Substitutions in a minibinder designed against a PD(D/E)XK endonuclease domain-containing protein

The target is a PD(D/E)XK endonuclease domain-containing protein from the Terrabacteria group.

Target sequence: MAKTPRIDNALIGAAGVHFVASELSRRGLIALPTTRNTRGIDVVIVDTNGRWYANVQVKTSKKKARFWLLGKKFLEFSGRNNYYAFVRFLSDERRFEVFLERADNVLRRAQRVQEERRRKGSKTLPSWHLPKDETQLTKVRQQWEAFGTSLG

Starting binder sequence: MKEIYVPDFKDYLKKFKELFERYGIDPDQEVDSDGFDFDSSSKMSPEAIVNAMLYVSNLLEQALDNRDDISEEQVDEILDMAEDVLEYVEELE

Predicted structure:
Amino acid sequence: MAKTPRIDNALIGAAGVHFVASELSRRGLIALPTTRNTRGIDVVIVDTNGRWYANVQVKTSKKKARFWLLGKKFLEFSGRNNYYAFVRFLSDERRFEVFLERADNVLRRAQRVQEERRRKGSKTLPSWHLPKDETQLTKVRQQWEAFGTSLG
Amino acid sequence: MKEIYVPDFKDYLKKFKELFERYGIDPDQEVDSDGFDFDSSSKMSPEAIVNAMLYVSNLLEQALDNRDDISEEQVDEILDMAEDVLEYVEELE
Repeated sequence: MAKTPRIDNALIGAAGVHFVASELSRRGLIALPTTRNTRGIDVVIVDTNGRWYANVQVKTSKKKARFWLLGKKFLEFSGRNNYYAFVRFLSDERRFEVFLERADNVLRRAQRVQEERRRKGSKTLPSWHLPKDETQLTKVRQQWEAFGTSLG
Repeated sequence: MKEIYVPDFKDYLKKFKELFERYGIDPDQEVDSDGFDFDSSSKMSPEAIVNAMLYVSNLLEQALDNRDDISEEQVDEILDMAEDVLEYVEELE
């Protein structure tokens, strides 16, 4: 089989957004990818009555990452109905893997990591890192059920 | 100021790609950056340097994917990390 062509960085990001929207849609949610976004929101979730339910930022890596860089305004993305979908492409399996987390949890962990690194004199990029503990990893890996039940 | 760093990021990515090819390093392997100390002046093992190259390469790519969403401070830190890693590689060679 011919080798898969390399994917441009802009295209992999779009592919990640569409993948997340597709997974939400097949689970019965109205998932609306945004077309232009000054707030970093990539997908809006609407309930079956047309009422807004959740905002999702999608961060995609074309590599098998255990971390994702957060945006410059990551402190401004918080609150109960805000989520991240962290996406990575597994080139050997030719598929996406998604990790879902509430924005408040992402913020808290990113700030803790930054503070620990700052205390050690290390560089302090805002990022989210996969849990090394398997129990915690299972809680974030493809937990689509957070959205897939009737908005409750 | 806004996207003037893009050529620099691509130059570092090209350098890392050439190094991965030269030394037979799989650029798609999973990398764990936990416990990494990019600010250390101490010598790094060859395995740690490979991991640092994979980490910074991934970081450069993510920053390019989010070029409208990274700060000048993040740009500067990423560029500093890339140069630090290349210096460690040069010390091995």

Every structure and binding effect described here is predicted by computation, not measured.

Round 1 introduces D28Y+D80W into the starting design, the first parent, and predicted binding is essentially unchanged. The binder's loop residue D28 hydrogen-bonds to target S91, whereas the tyrosine lies against target K63. In binder helix 3, W80 rests on target K123, which the aspartate only grazes. The added aromatic contacts bring no net benefit, and the parent is retained.

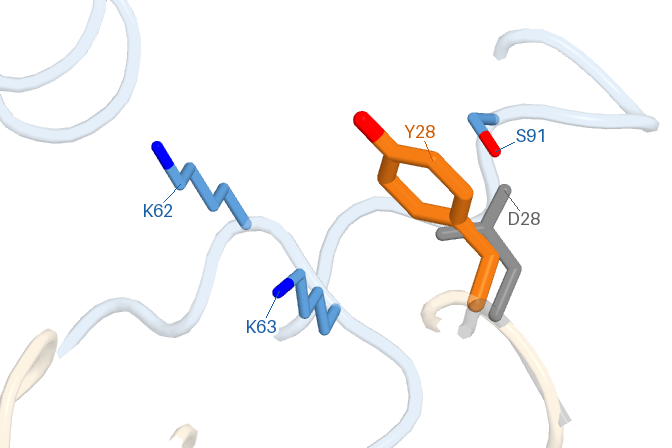
D28Y near target K62, K63 and S91, with the old side chain in gray, the new one in orange and target residues in blue. Here and below, any dashes link polar atoms that lie close in one sampled model; the discussion ignores those that don't recur across predictions.

Round 2 tests N58Q+L59R in binder helix 2, and the predicted effect is negative. Q58 stays against target F67 but lacks the asparagine's hydrogen bond to target S61. R59 keeps the leucine's contacts with target F67 and L125, trading the one with L69 for a hydrogen bond to S127. A charged group probably suits this hydrophobic patch poorly, although either substitution could be responsible. Neither is kept.

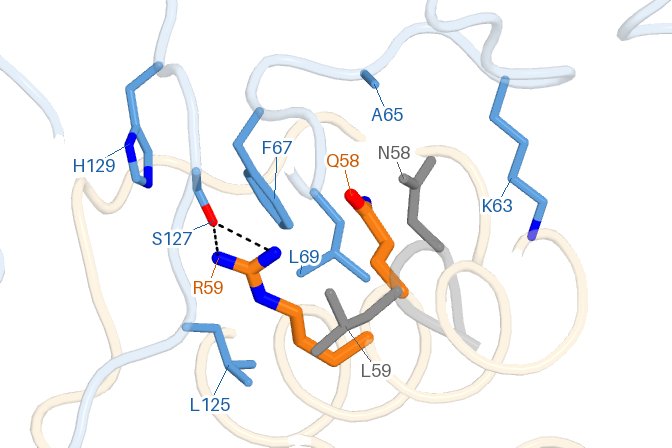
N58Q+L59R with target residues including F67, L69, L125 and S127.

With E30R+L64Y, round 3 comes out far behind in the prediction. The binder's loop residue E30 forms salt bridges with target R66 and R88; arginine forfeits both and brings a positive charge close to R66. The binder's hydrogen bonds from N58 to target S61 and from Q74 to the target L70 backbone also disappear. Binder position 64 only brushes target N9 as either leucine or tyrosine, so charge reversal is the likelier cause. The parent stands.

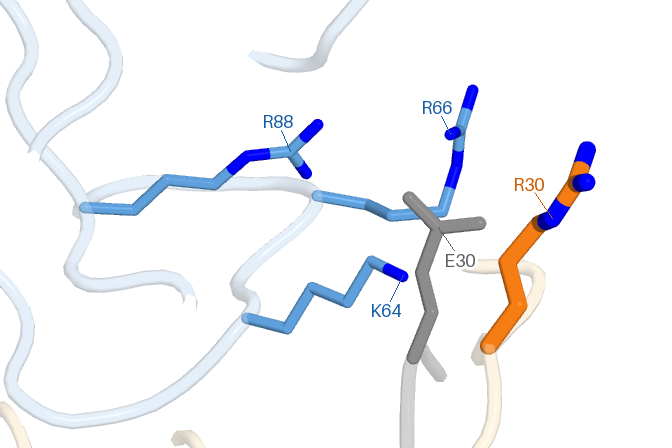
E30R beside target K64, R66 and R88.

In round 4, the Q62L+D69I variant is predicted to bind much more weakly, and it adopts a different pose. In the parent, Q62 of helix 2 hydrogen-bonds to the backbone of target F67 and L69, while loop residue D69 forms a salt bridge with target K59 and a backbone hydrogen bond with target K72. Neither new side chain can supply such polar interactions. After the shift, L62 lies among target F67, L69, L125 and S127, and I69 meets target R66 and K132. The original residues may therefore help fix the binder's orientation, and both are retained.

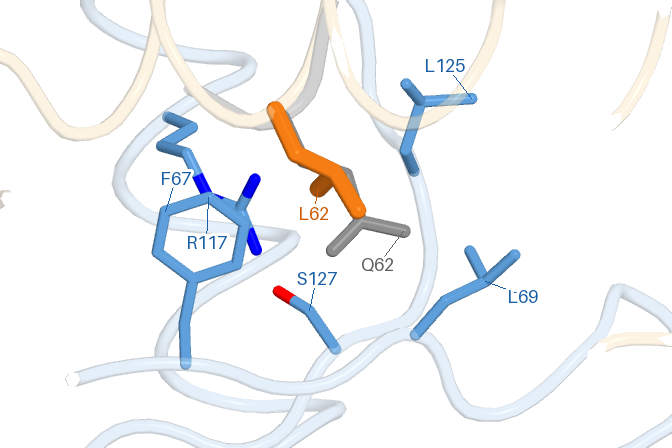
Q62L near target F67, L69, L125 and S127, with the old binder superposed on the new pose.

Round 5, L64Q+D80S, finishes level with the parent in the prediction. Binder position 64 gives up its marginal contact with target N9, and S80 settles against target K123. Elsewhere, binder S33 gains a hydrogen bond to the target R66 backbone, while binder E61 loses its salt bridge to target K63. Both substituted sites appear peripheral, and the parent is unchanged.

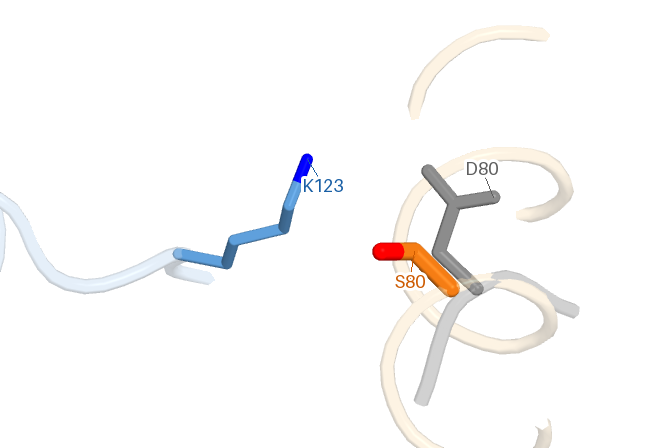
D80S next to target K123.

For V31T+Q62L in round 6, the predicted effect is negative. Binder loop position 31 touches the target only lightly with either side chain. L62 fits against target S61, F67, W68 and L69 but cannot make the glutamine's hydrogen bonds, and binder E30 loses its salt bridge to target R88. A new salt bridge between binder D34 and target R117 does not rescue the variant, which is discarded. Both variants containing Q62L fall behind, suggesting that the exposed target backbone needs a polar partner.

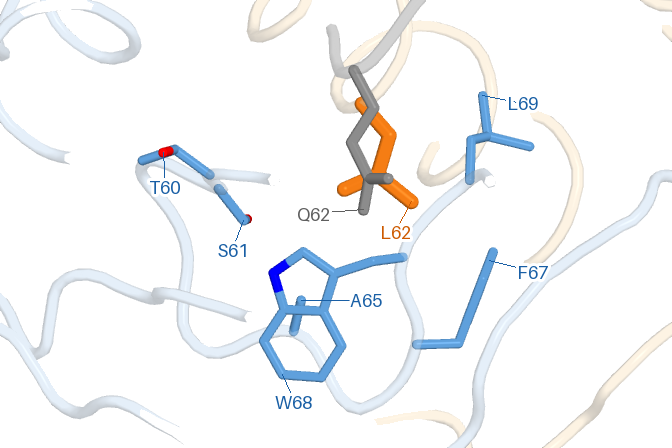
Q62L among target S61, F67, W68 and L69.

Round 7 combines D28E+E30R, and the binder is predicted to bind far more weakly. E28 merely skims target K63, K64 and S91, losing the aspartate's hydrogen bond. R30 again sits close to the like charge of target R66, without the glutamate's salt bridges. Two large setbacks now share E30R, which points to a need for negative charge here. The pair is dropped.

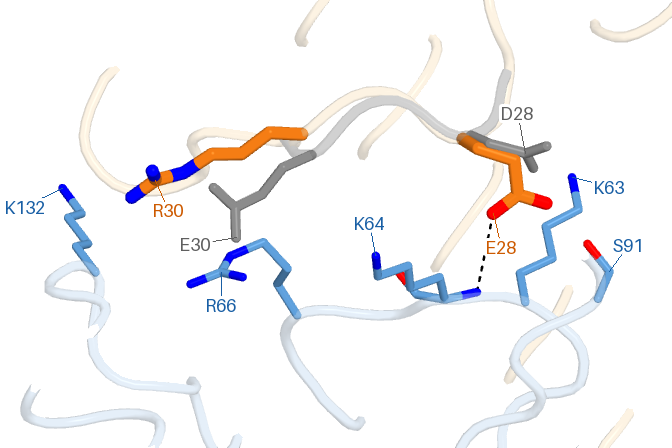
D28E+E30R near target K63, K64, R66 and S91, with the old binder superposed on the new pose.

In round 8, S33G+L60I has a positive predicted effect. The binder's loop residue S33 has only glancing contacts with target F67, R117 and H129, whereas G33 hydrogen-bonds to R117 through its backbone. Alongside it, binder D34 gains a salt bridge to R117 and binder D32 packs against target R66, although binder D28 lets go of target S91. Glycine's flexibility may let this acidic loop settle closer to the basic surface. Binder position 60 has no consistent target contact before or after, but an indirect contribution cannot be excluded. This variant becomes the parent.

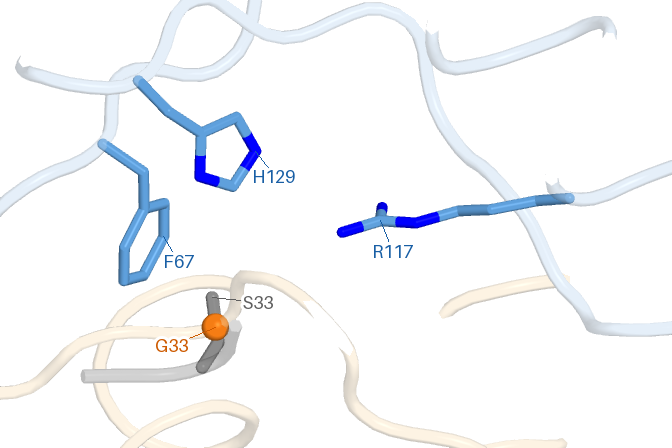
S33G with target F67, R117 and H129.

Round 9 adds N58V+Q74M and comes out ahead in the prediction. In this parent, N58 already lacks its hydrogen bond to target S61, and valine preserves its contacts with target K63 and F67. In binder helix 3, Q74 touches target L125 and hydrogen-bonds to the target L70 backbone. Methionine gives up that bond but spreads across target L69, K72, L125 and P126. Fuller coverage of this largely nonpolar patch plausibly explains the gain, though valine may share the credit. Both substitutions pass into the new parent.

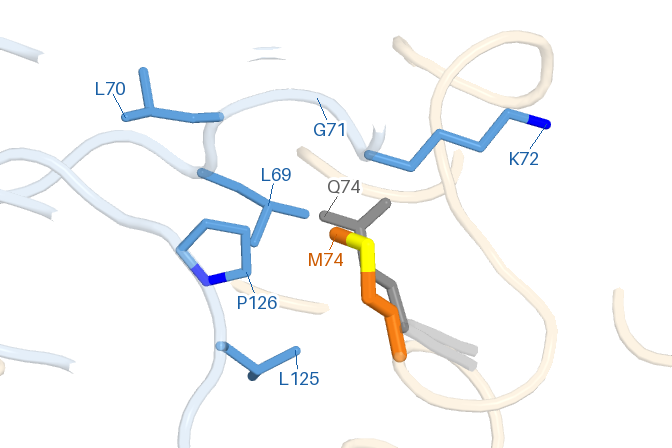
Q74M against target L69, K72, L125 and P126.

The predicted effect of D68P+E77M in round 10 is neutral. Binder loop position 68 remains at the fringe of target K72. In helix 3, M77 preserves the glutamate's contacts with target K123 and L125 but not its hydrogen bond to the target T124 backbone. New contacts with K123, including a salt bridge from binder D84, may offset that loss. The pair is not adopted.

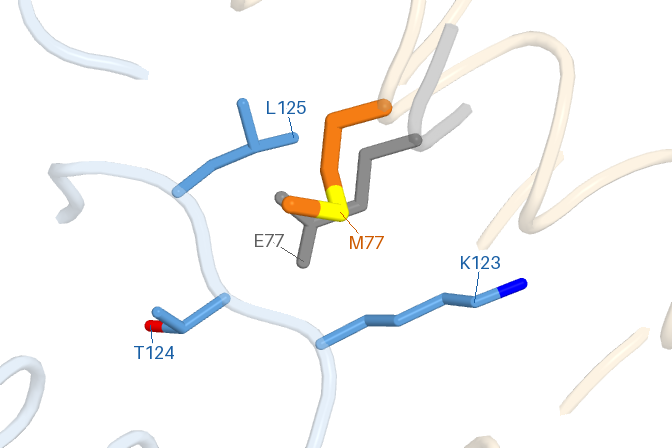
E77M alongside target K123, T124 and L125.

Round 11 makes E3Q+R67K, with no appreciable change in predicted binding. Both are conservative substitutions in binder loops, and neither position engages the target consistently before or after. The parent stays in place.

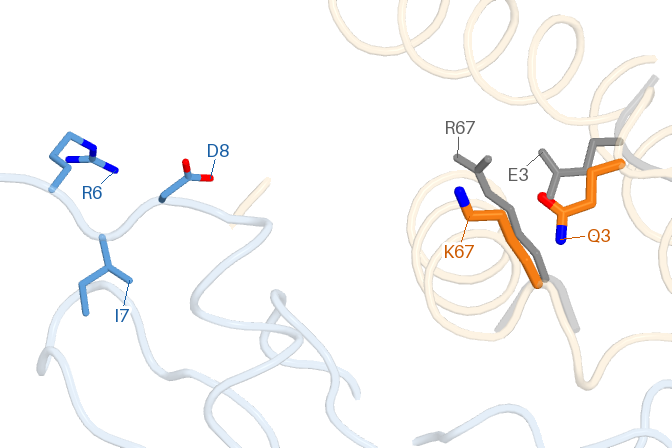
E3Q+R67K, shown with target R6, I7 and D8.

In round 12, the L13D+L59V variant is predicted to bind about as tightly as the parent. Position 13, in binder helix 1, has no lasting target contact. V59 still meets target F67 and L125 but no longer reaches L69, which binder M74 also releases and binder Q62 now packs against. A smaller hydrophobic residue thus seems tolerated at 59, unlike the arginine in round 2. Neither substitution is carried forward.

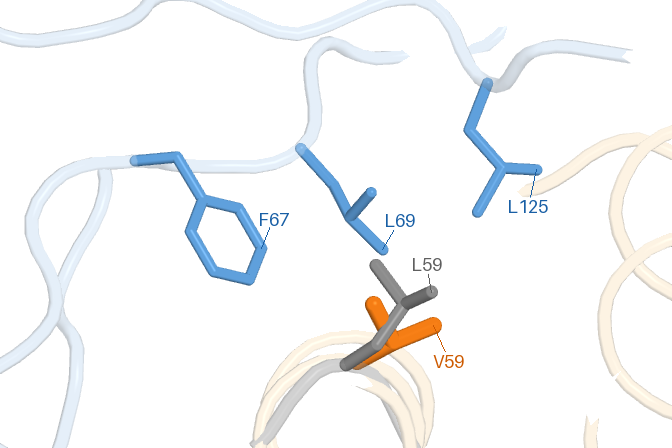
L59V facing target F67, L69 and L125.

K10W+E77Q, in round 13, likewise leaves the prediction about where it was. Binder position 10, in helix 1, stays clear of the interface. Q77 retains the glutamate's contacts with target K123, T124 and L125 and adds another hydrogen bond to T124. The charge at 77 appears dispensable, and the extra bond yields no evident gain. The parent is kept.

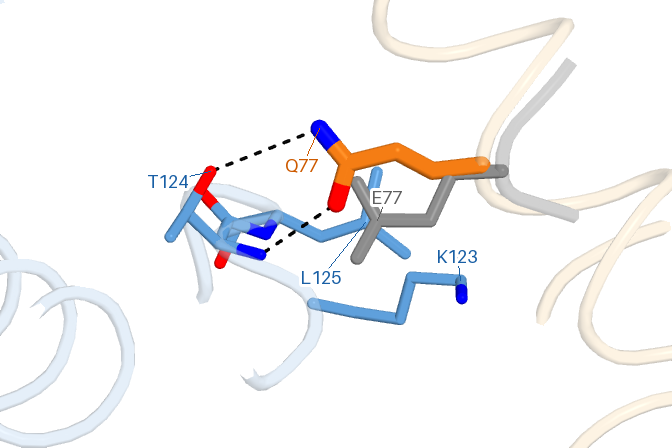
E77Q with target K123, T124 and L125.

Round 14 examines D28E+D80L, and the predicted effect is negligible. The binder's hydrogen bond from position 28 to target S91, present again in this parent, survives, and the longer glutamate also reaches target K63. L80, like the aspartate, hardly meets target K123. Tolerance of D28E here further implicates E30R in round 7. The parent remains the same.

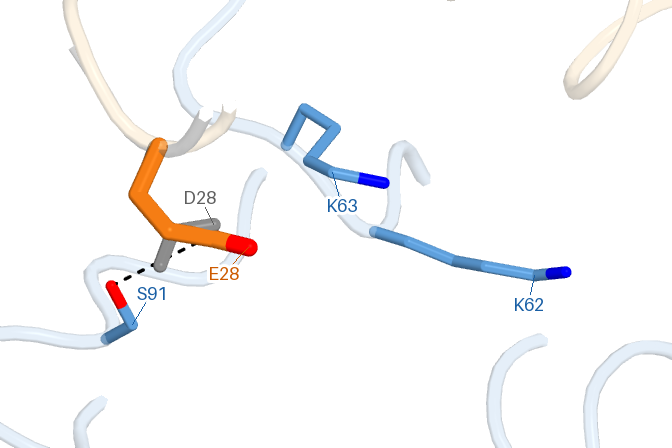
D28E near target K62, K63 and S91.

With K10R+E77A, round 15 comes out even in the prediction. Binder position 10 again makes no stable contact. A77 loses the glutamate's packing and hydrogen bond, leaving a faint touch on target L125, while binder D37 gains a hydrogen bond to target S122 and binder D80 leans on target K123. Even truncation at 77 seems to be accommodated, but the pair is not taken up.

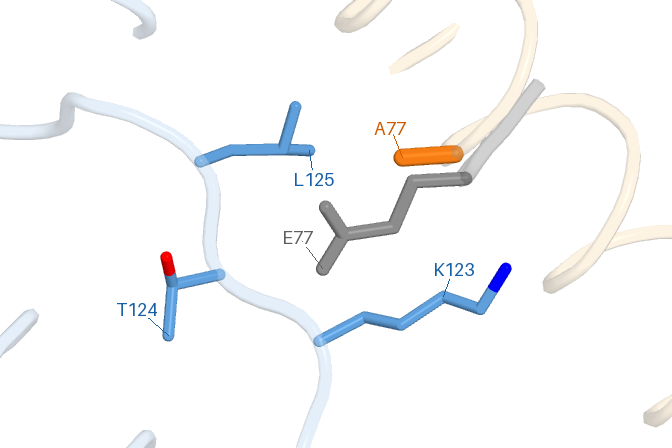
E77A beside target K123, T124 and L125.

The best design overall is the round 9 variant, carrying S33G+L60I+N58V+Q74M. It is predicted to bind much more tightly than the starting design, and its interface is modelled with confidence.

Final binder sequence: MKEIYVPDFKDYLKKFKELFERYGIDPDQEVDGDGFDFDSSSKMSPEAIVNAMLYVSVLIEQALDNRDDISEEMVDEILDMAEDVLEYVEELE

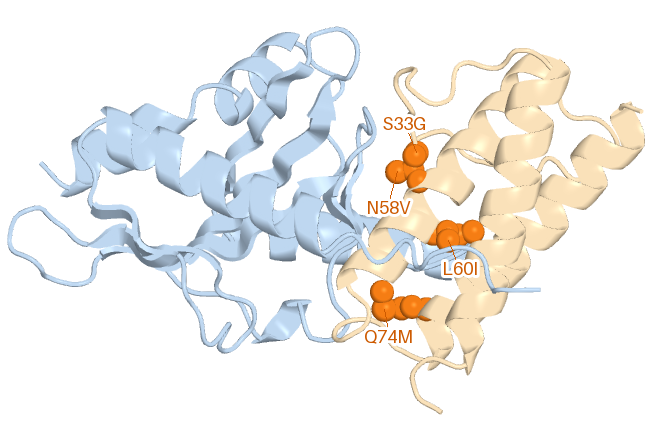
The final complex, with the target in pale blue, the binder in pale orange and side chains that differ from the start as orange spheres.

For this target, the predictions favor a hydrophobic center flanked by acidic residues. Binder Y55, V58, L59, M74 and I78 together cover target F67, L69, L125 and P126, while Q62 supplies an amide to hydrogen-bond with the adjoining target backbone. Around them, binder E30 pairs with target R66 and R88, D32 with K132, E61 with K63 and D69 with K59. The evidence for needing an acid is strongest at 30. Glycine at binder position 33, introduced together with I60, is also favored, possibly for loop flexibility.

The predictions disfavor variants with a positive charge at binder position 30 or 59, or with hydrophobic replacements for Q62 and D69, although each of these was tested only alongside another substitution. Binder positions 28, 77 and 80 accept varied side chains, and the changes tried at 3, 10, 13 and 67, which make no steady target contact, offer no predicted advantage.